The target was a transcriptional regulator from Bacillota, shown as a chain that may be one domain of the protein. The binder was a nanobody, and both chains were numbered sequentially from the first residue shown.

Target: MYNRIKDLCEKKGLNGKEFGALLGLKKSPLTDWKNEKAKPTVEQVIAMCDIFATTAEYIIFGKECTELSKEENSIIMAYRKADPAIQQATKKLLDIPEITSQRVEGEELSSSRTG

Starting binder: QVQLVESGGGLVQPGGSLRLSCAASGSISGINVMGWYRQAPGKQRELVAHIYSRLVGLYADSVKGRFTISRDNAKNTVYLQMNSLKPEDTAVYYCNEINLYDDPYSGGGSRLYYSWGQGTQVTVSS

Predicted complex (target, then binder):
């Protein structure tokens, strides 16, 4: 966590004092976070998401995520709940190529006895 | 340049409530942090609260649980709800904004710019 926050500060050209000021602090919190004398609060993490235009998942876990629109999220959720036949038809309709996952059709192998 | 106009100050009894408003106008670019500071006579200006565009508030310990900062991004207005007011809350309250601009003329760094309102007096007295 600390190393990612430090890197984000460096990319913005913020010294610790300036970063502390953006969080409403009199002093830089970076030394205490580096030495594990304190941890960022949830509220501070949310504030850092705004300051650095990033996500809490990146700050906390180092995972990079692509944000999706509400419409895109709704499509994904509907796809996940759809029957395998509908999922396969949707992929064909959208001309989606095979991805590096374990399998093209997912769970359909046990039901493909027709051939 | 951002212009900040405060309102809502006044005289109130201990235990009372006030709501401060701050309207921001002008061009805003880069990171935008808004907040309230206060200055009592003979003291340095101190933080009361900051609010971020994701609507999270960060508070000074002396006001946690009593004050609530909020923000209407559509109106570009920040509010401070002050409850359970104490005489030690007596001060001039200043709205502020902190902007972090990428300045191409400063050699490739970002710069912090502070904007302040004119202040509004809050007096808590019997």
């Amino acid at each position: 966590m600390y190393n990612r926050i430090k890197d984000l500060c460096e990319k913005k050209g913020l010294n610790g004092k300036e970063f502390g000021a953006l969080l409403g602090l009199k002093k830089s919190p970076l030394t205490d976070w580096k030495n594990e004398k304190a941890k960022p609060t949830v509220e501070q993490v949310i504030a850092m998401c705004d300051i650095f235009a990033t996500t809490a998942e990146y700050i906390i876990f180092g995972k990079e995520c692509t944000e999706l629109s509400k419409e895109e999220n709704s499509i994904i959720m509907a796809y996940r709940k759809a029957d395998p036949a509908i999922q396969q038809a949707t992929k064909k309709l959208l001309d989606i190529p095979e991805i590096t996952s374990q399998r093209v059709e997912g769970e359909e192998l046990s039901s493909s006895r027709t051939g | 340049q951002v212009q900040l106009v405060e309102s809502g100050g006044g005289l109130v009894q201990p235990g009372g409530s006030l709501r401060l408003s701050c309207a921001a106008s002008g061009s805003i670019s880069g990171i935008n942090v808004m907040g309230w500071y206060r200055q009592a006579p003979g003291k340095q200006r101190e933080l009361v609260a900051h609010i971020y565009s994701r609507l999270v508030g960060l508070y000074a310990d002396s006001v946690k649980g009593r004050f609530t900062i909020s923000r209407d991004n559509a109106k570009n207005t920040v509010y401070l709800q002050m409850n359970s007011l104490k005489p030690e809350d007596t001060a001039v309250y200043y709205c502020n904004e902190i902007n972090l601009y990428d300045d191409p003329y400063s050699g490739g760094g970002s710069r912090l710019y502070y904007s302040w309102g004119q202040g509004t007096q809050v007096t808590v007295s019997s």

The site was mostly helical. Leu22, Leu23, Ile46, Ala47 and Ile51 offered greasy surface, with acidic Glu18, Glu43 and Asp50 set among them and Lys12, Leu14 and Gly24 at the edges. In the starting binder, CDR2 did most of the work: Tyr52, Ser53, Arg54, Val56 and Leu58 ran along the target's Glu43 to Asp50 stretch and reached Leu22 and Leu23. Ile31 in CDR1 touched Ile51, while Leu100, Ser110 and Leu112 in CDR3 covered Leu14, Lys12, Glu18 and Leu22. The binding labels came from scoring predicted structures, so poses and outcomes alike were computed, not measured.

The running best is called the template; at first it was the starting binder.

## Y52F, R54D

The mutant carrying Y52F and R54D underperformed the template in silico, and the template was kept. In the template, the Tyr52 side chain hydrogen-bonded to the backbone of the target's Leu22 and lay against Leu22, Ala47 and Asp50. Arg54 formed a salt bridge with Asp50. The mutant gave no pose that could be trusted. A likely reason is charge: Asp54 would have faced the target's Asp50, acid against acid. The share owed to Y52F could not be separated.

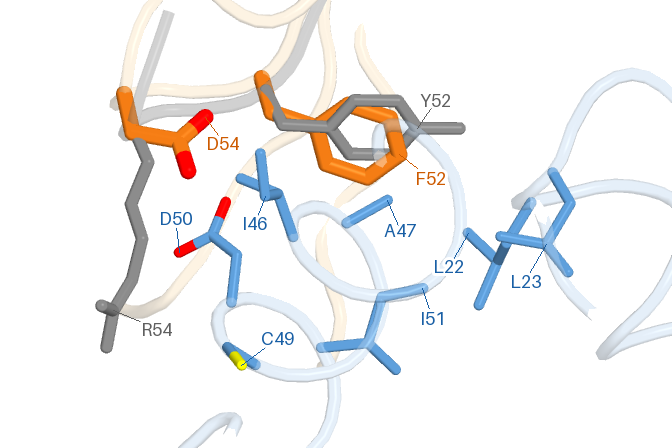
Close-up of Y52F and R54D, old side chains gray and new ones orange, with target residues including Leu22, Ala47 and Asp50 in blue. Each close-up shows one of several predicted models, with close polar atoms joined by dashes; the description keeps to bonds found in a majority of the models.

## Y52H, S53Y, L112V

With Y52H, S53Y and L112V together, the mutant was inferior by the score and was dropped. Three contacts were at stake: Tyr52 on Leu22, Ala47 and Asp50; Ser53, hydrogen-bonded to Asp50 through both backbone and side chain; and Leu112, resting on Glu18 and Leu22. No reliable placement was predicted for the mutant. Perhaps the smaller valine covered less of Leu22, but three simultaneous mutations leave the blame undivided.

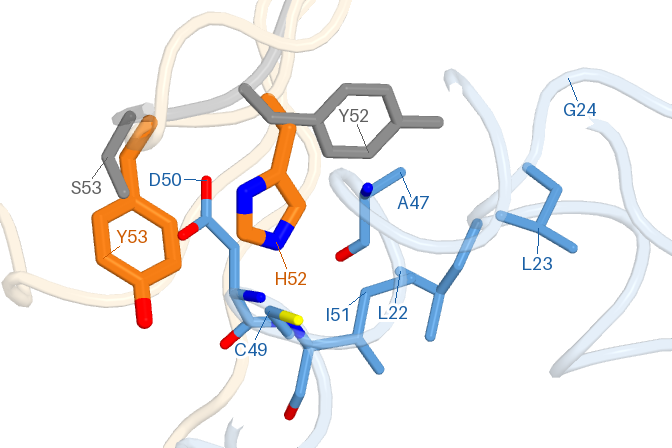
Close-up of Y52H and S53Y, the variant laid onto the earlier design's pose, with target residues including Leu22, Ala47 and Asp50.

## L58T

L58T, made alone, underperformed the template by a wide margin in silico, so Leu58 stayed. This CDR2 leucine had sat against the target's Leu23, Glu43 and Gln44. Threonine is smaller and more polar, and probably gave up greasy contact there. The predicted pose was no longer dependable, and here the single mutation accounted for the whole drop.

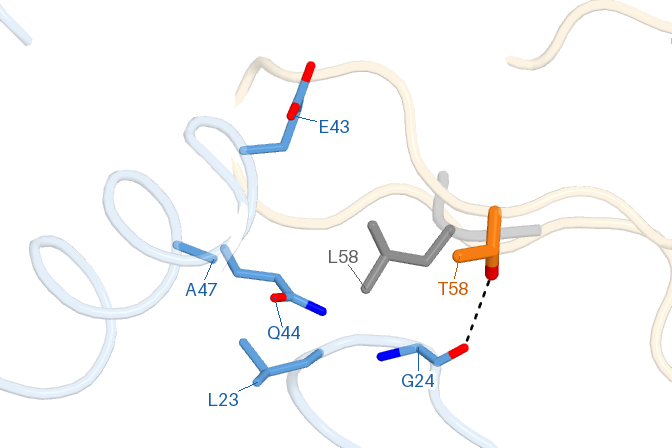
Close-up of L58T, with target residues including Leu23, Glu43 and Gln44.

## L55G, V56A, Y114W

The mutant with L55G, V56A and Y114W outperformed the template in silico and became the new template, carrying all three mutations. Leu55 had made no lasting contact, and Gly55 only grazed Asp50. Ala56 kept Ile46 but let go of Glu43 and Ala47. In CDR3, Tyr114 had hardly met Ala21, whereas Trp114 lay firmly against it. His50 also gained a side-chain hydrogen bond to the Leu22 backbone, while Tyr52 lost its packing against Leu22. The larger aromatic ring of tryptophan may have helped, though no mutation was tested alone.

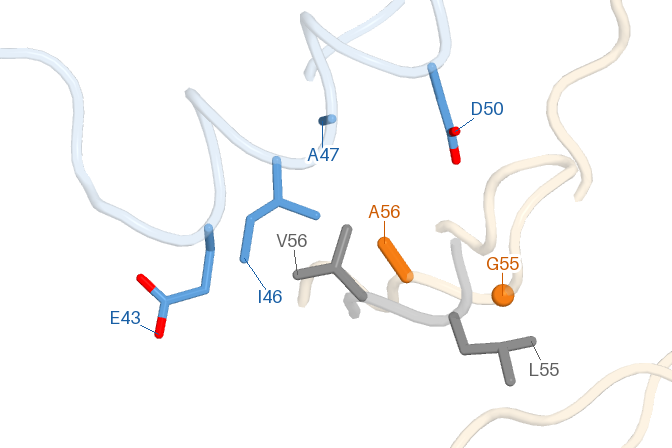
Close-up of V56A and L55G, with target residues Glu43, Ile46, Ala47 and Asp50.

## P104Y

P104Y left the score essentially unchanged, and the template stood. Neither Pro104 nor Tyr104, in CDR3, held a steady contact with the target. Ser110 picked up a hydrogen bond to Glu18, with no visible benefit in the prediction. The likely reading is that position 104 lay too far from the target for its side chain to matter much.

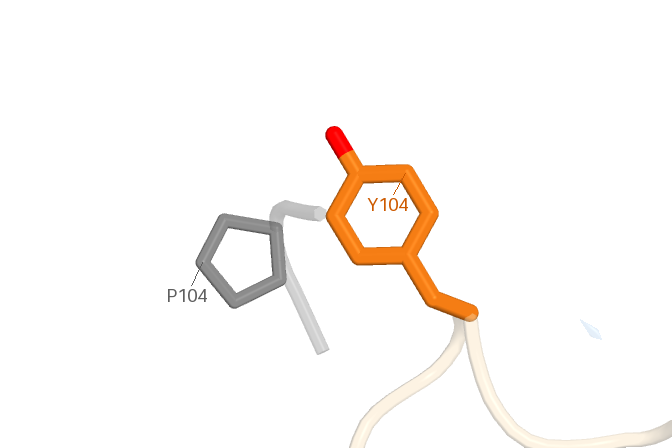
Close-up of P104Y, the old binder laid onto the new pose, with no target residue close enough to be drawn.

## N99E, P104Y

Pairing N99E with P104Y again produced a mutant level with the template by the score, and neither mutation was carried forward. Residue 99, also in CDR3, made no steady contact as asparagine or as glutamate. Arg54 gained packing against the target's Ala53. As the pair changed little, the added negative charge at 99 probably met nothing that strongly favored or opposed it.

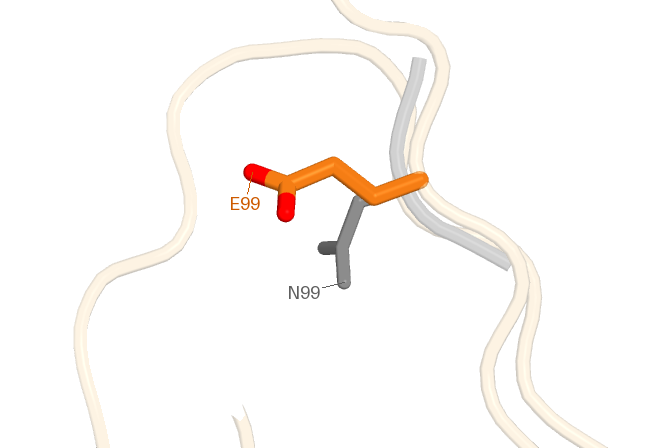
Close-up of N99E, with no target residue close enough to be drawn.

## I31Q, H50Q, Y52F

This mutant, with I31Q, H50Q and Y52F, was inferior by the score, and the template was retained. Gln31 exchanged the packing of Ile31 on Ile51 for side-chain hydrogen bonds to Lys12 and the Ile51 backbone. Gln50 bonded to the Gly24 backbone instead of that of Leu22. Phe52 still packed against Ala47, Asp50 and Ile51, and added Leu22, but without a hydroxyl it could not keep the hydrogen bond to the Leu22 backbone. That loss may have contributed. Several contacts were gained elsewhere, so a longer contact list did not bring a better prediction.

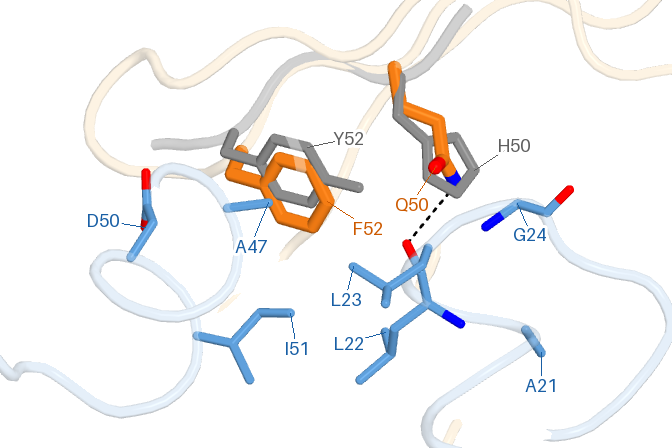
Close-up of Y52F and H50Q, with target residues including Leu22, Gly24, Ala47 and Asp50.

## L58V, L112H

L58V and L112H together made a mutant that underperformed the template in silico; it was set aside. Leu58 had covered Glu43 and Gln44, whereas Val58 met Gly24 instead. His112 hydrogen-bonded to Glu18 and to the backbones of Lys12 and Gly13, yet lost the packing of Leu112 on Leu22. The whole pose moved, and Trp114 came away from Ala21. Polar contacts may not have made up for the lost greasy ones, though the two mutations cannot be told apart.

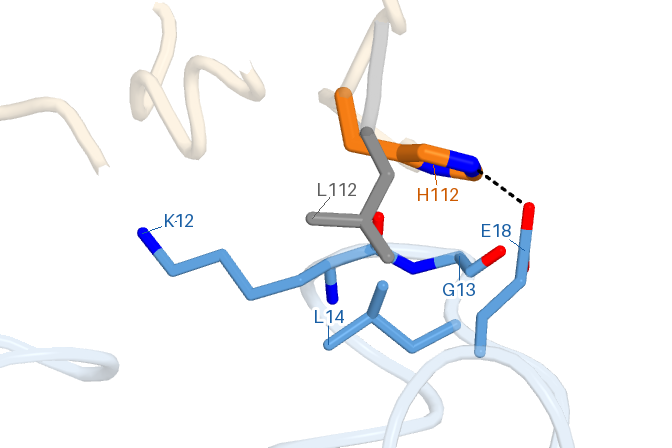
Close-up of L112H, the old binder laid onto the new pose, with target residues Lys12, Gly13, Leu14 and Glu18.

## I31Y, N99E

The mutant with I31Y and N99E was far superior by the score. It became the new template, and both mutations were carried forward. Ile31 had only packed against Ile51. Tyr31 lay against both Asp50 and Ile51, and its side chain hydrogen-bonded to Asp50 and to the Ile51 backbone. A ring plus a hydroxyl plausibly suited this mixed greasy and acidic spot. Glu99 still had no steady contact, and Asn99 had been replaced before without much effect, but I31Y was not tested alone. Gln44 of the binder gained a hydrogen bond to the target's Lys26, while Ile98 lost its packing on Leu22.

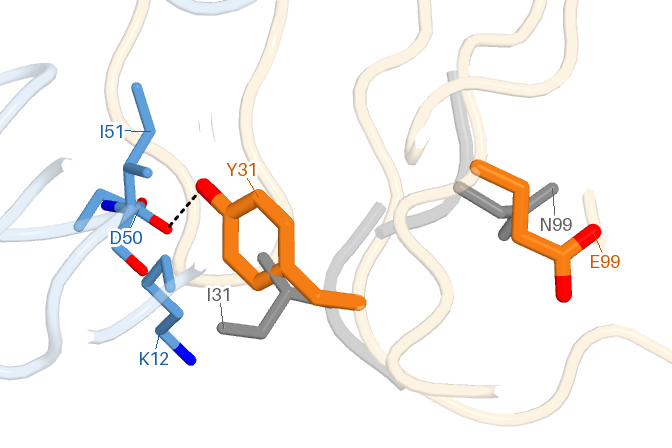
Close-up of I31Y and N99E, with target residues Lys12, Asp50 and Ile51.

## G57I

G57I, a lone mutation in CDR2, outperformed the template in silico and was carried forward into a new template. Neither Gly57 nor Ile57 held a steady contact with the target, and no other contact was seen to change. The contacts therefore do not explain the gain. An effect on the shape or stiffness of the loop is possible but was not shown.

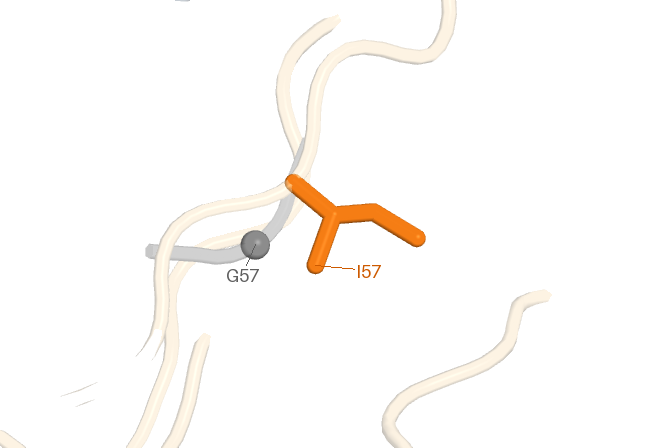
Close-up of G57I, with no target residue close enough to be drawn.

## A56K, W114F

Combining A56K with W114F gave a mutant far inferior by the score, and the template was kept. Lys56 held the same partners as Ala56, with packing on Ile46 and Asp50 and a backbone hydrogen bond to Asp50. Phe114 still lay against Ala21. The pose shifted, however, and Arg111 lost its hydrogen bonds to the Lys12 backbone and to Glu18, along with its packing on Gly13. The bulk of lysine may have disturbed the fit, but the local contacts alone do not account for the result.

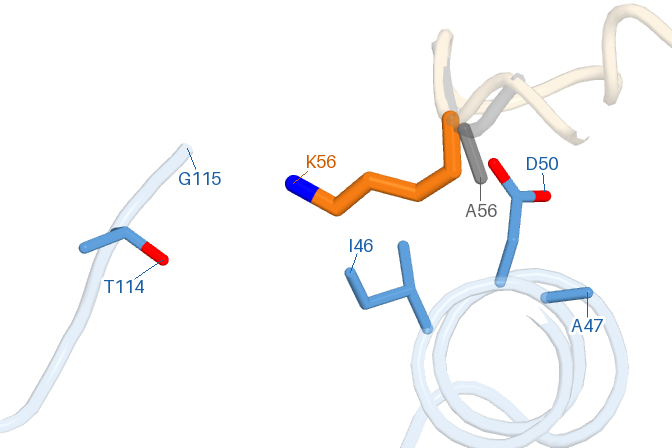
Close-up of A56K, with target residues including Ile46, Ala47 and Asp50.

## G55S, L112V

The mutant bearing G55S and L112V fell far short of the template in silico and was rejected. Gly55 had made a backbone hydrogen bond to Asp50; Ser55 made no steady contact. Val112 stayed on Glu18 but no longer reached Leu22, as might be expected of a shorter side chain. The pose moved as well, costing Arg54 its contact with Ala53, Leu58 its contact with Gln44, and Arg111 its hydrogen bond to the Lys12 backbone. Neither mutation can be blamed singly.

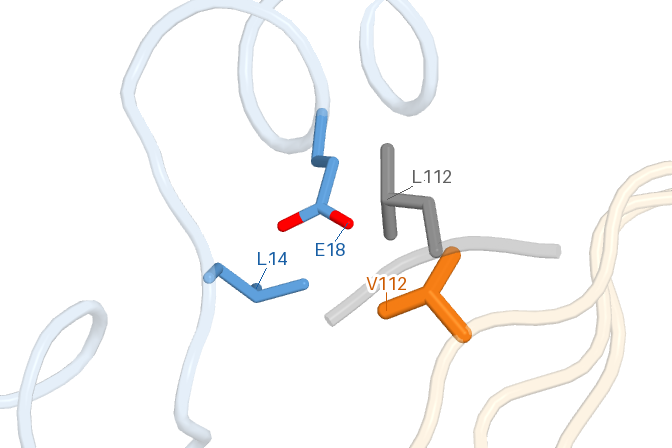
Close-up of L112V, the old binder laid onto the new pose, with target residues Leu14 and Glu18.

## G109V

G109V, tested alone, was inferior by a large margin on the score, so Gly109 remained. That CDR3 glycine had only skimmed Glu18. In the shifted pose, Val109 packed against Val42 and Ile60 and paired backbone to backbone with Pro40, on a different part of the target. Leu58 lost Glu43 and Gln44, and Arg111 lost the Lys12 backbone. Added bulk at a glycine probably did not suit the original arrangement.

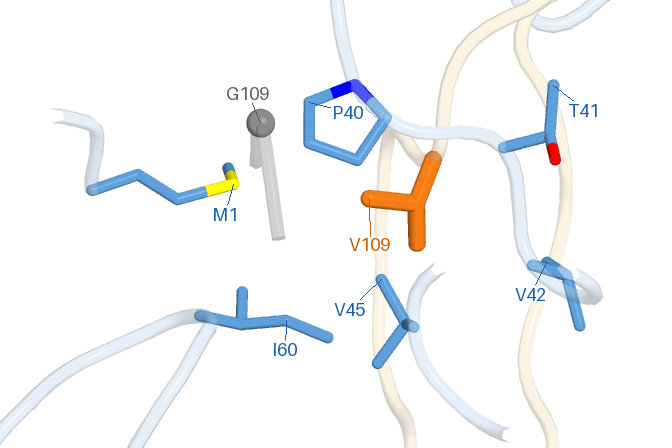
Close-up of G109V, the old binder laid onto the new pose, with target residues including Pro40, Val42 and Ile60.

## A56Y

A56Y, another single mutation, underperformed the template heavily in silico, and Ala56 was retained. Tyr56 actually touched more: it packed against Glu43, Ile46, Ala47 and Asp50, added a side-chain hydrogen bond to the Glu43 backbone, and kept the backbone hydrogen bond to Asp50. Its size may have come at the neighbors' expense, since Leu47 lost Gly24, Leu58 lost Gln44 and Arg111 lost its packing on Glu18.

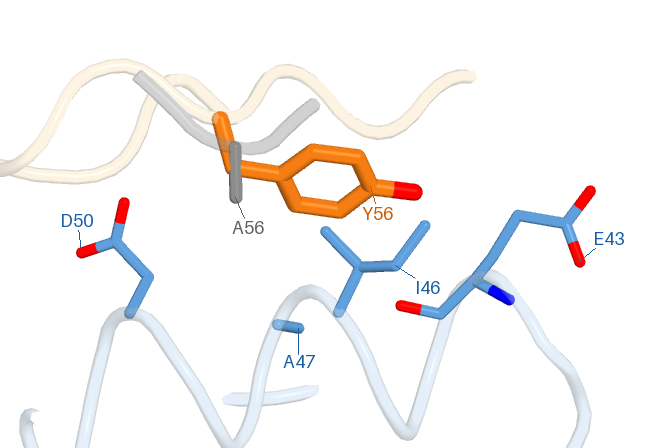
Close-up of A56Y, with target residues Glu43, Ile46, Ala47 and Asp50.

## Y31K, Y52H, L112M

With Y31K, Y52H and L112M, the mutant was far inferior by the score; the template did not change. Tyr31 had bonded to Asp50 and the Ile51 backbone, Tyr52 to the Leu22 backbone, and Leu112 had covered Glu18 and Leu22. The prediction settled on no trustworthy pose. Lysine could in principle attract Asp50, but it lacks the aromatic ring of tyrosine, which may have mattered. The three effects remain entangled.

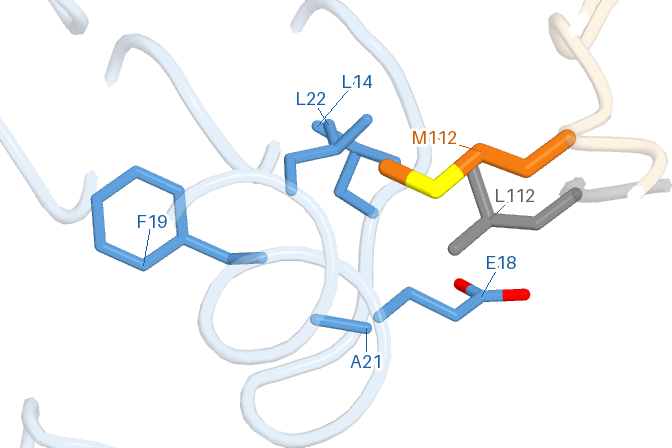
Close-up of L112M, the variant laid onto the earlier design's pose, with target residues including Leu14, Glu18 and Leu22.

## Y52H, R54L, I98N

Y52H, R54L and I98N together left the mutant trailing the template by a wide margin in silico, and none was kept. Arg54 had held Asp50 through a salt bridge and further hydrogen bonds, and had packed on Ala53. Leucine carries no charge and could not form that salt bridge, a probable part of the loss. Tyr52 was removed too, while Ile98 had only grazed Ala21 and Leu22. No pose was reliable enough to show more.

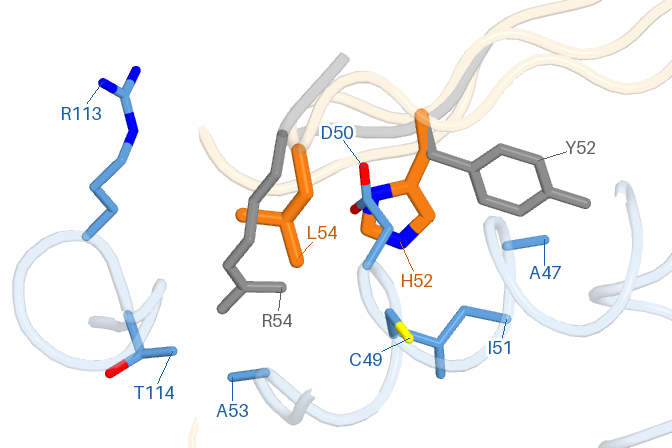
Close-up of Y52H and R54L, the variant laid onto the earlier design's pose, with target residues including Ala47, Asp50 and Ala53.

## A56E, R111Q, L112A

The mutant combining A56E, R111Q and L112A was far inferior by the score and was discarded. Ala56 had neighbored Asp50, where a glutamate would probably be repelled. Arg111 had hydrogen-bonded to the Lys12 backbone and, through its own backbone, to Glu18, and Leu112 had covered Glu18 and Leu22. The resulting pose was too uncertain to read, and the mutations cannot be ranked against one another.

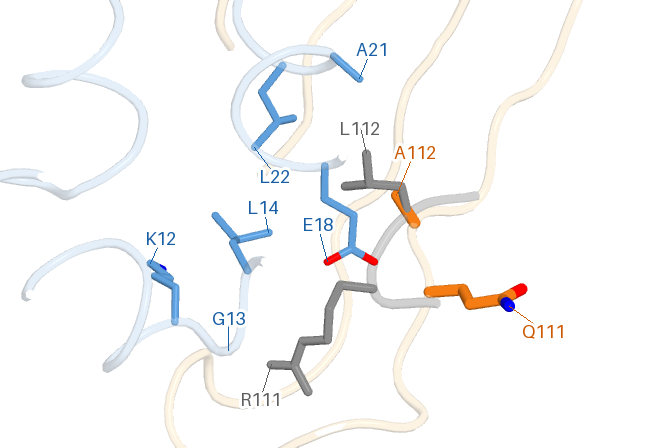
Close-up of R111Q and L112A, the variant laid onto the earlier design's pose, with target residues including Lys12, Glu18 and Leu22.

## Y52W, L112R

Y52W and L112R made a mutant that underperformed the template by a large margin in silico, leaving the template in place. Tyr52 had joined a hydrogen bond to the Leu22 backbone with packing on Ala47, Asp50 and Ile51; Leu112 had rested on Glu18 and Leu22. No firm pose emerged. Arginine might have been drawn to Glu18, but its charge probably sat poorly beside Leu22. The part played by tryptophan stays open.

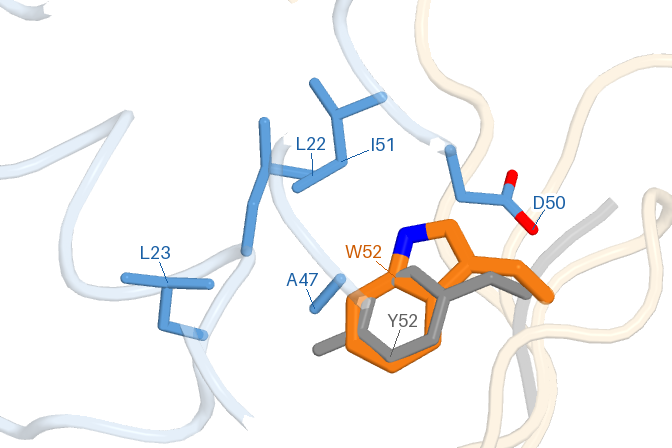
Close-up of Y52W, the variant laid onto the earlier design's pose, with target residues including Leu22, Ala47 and Asp50.

## The final design

The last template, the G57I mutant, was the best design overall and was far superior to the starting binder by the score. It carried I31Y, L55G, V56A, G57I, N99E and Y114W.

Final binder: QVQLVESGGGLVQPGGSLRLSCAASGSISGYNVMGWYRQAPGKQRELVAHIYSRGAILYADSVKGRFTISRDNAKNTVYLQMNSLKPEDTAVYYCNEIELYDDPYSGGGSRLYWSWGQGTQVTVSS

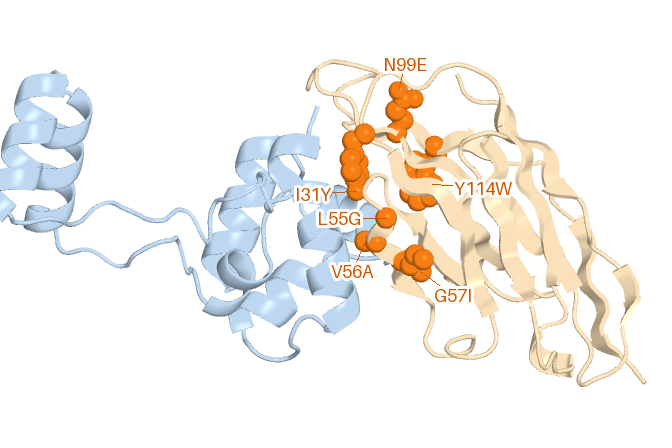
The whole final complex, target pale blue and binder pale orange, with the side chains that differ from the start as orange spheres.

## What this target wants from a binder

The predictions favored a binder centered on the target's Asp50. Tyrosine at 31 and arginine at 54 both engaged it, one by hydrogen bonding and the other with opposite charge. Glutamine or lysine at 31, and aspartate or leucine at 54, appeared only in losing combinations. Tyrosine at 52 paired a ring with a hydroxyl that reached the Leu22 backbone; phenylalanine, histidine and tungsten-sized tryptophan all came with losses, though never alone.

Greasy side chains were favored at 58 and 112. Leucine at 58 had the firmest support, because threonine alone cost much. At 112, valine, histidine, methionine, alanine and arginine all accompanied losses, always with other mutations. Tryptophan at 114 covered Ala21 in the best design, and arginine at 111 linked Lys12 and Glu18, but neither was isolated.

Small residues suited the tight places. Alanine at 56 was clearly preferred to tyrosine, and glycine at 109 to valine; glycine at 55 looked favorable with less certainty. Isoleucine at 57 helped without a visible contact, while 104 tolerated change. The predictions advise against bulk at 56 or 109, acid facing Asp50, and judging a mutation by how many contacts it adds.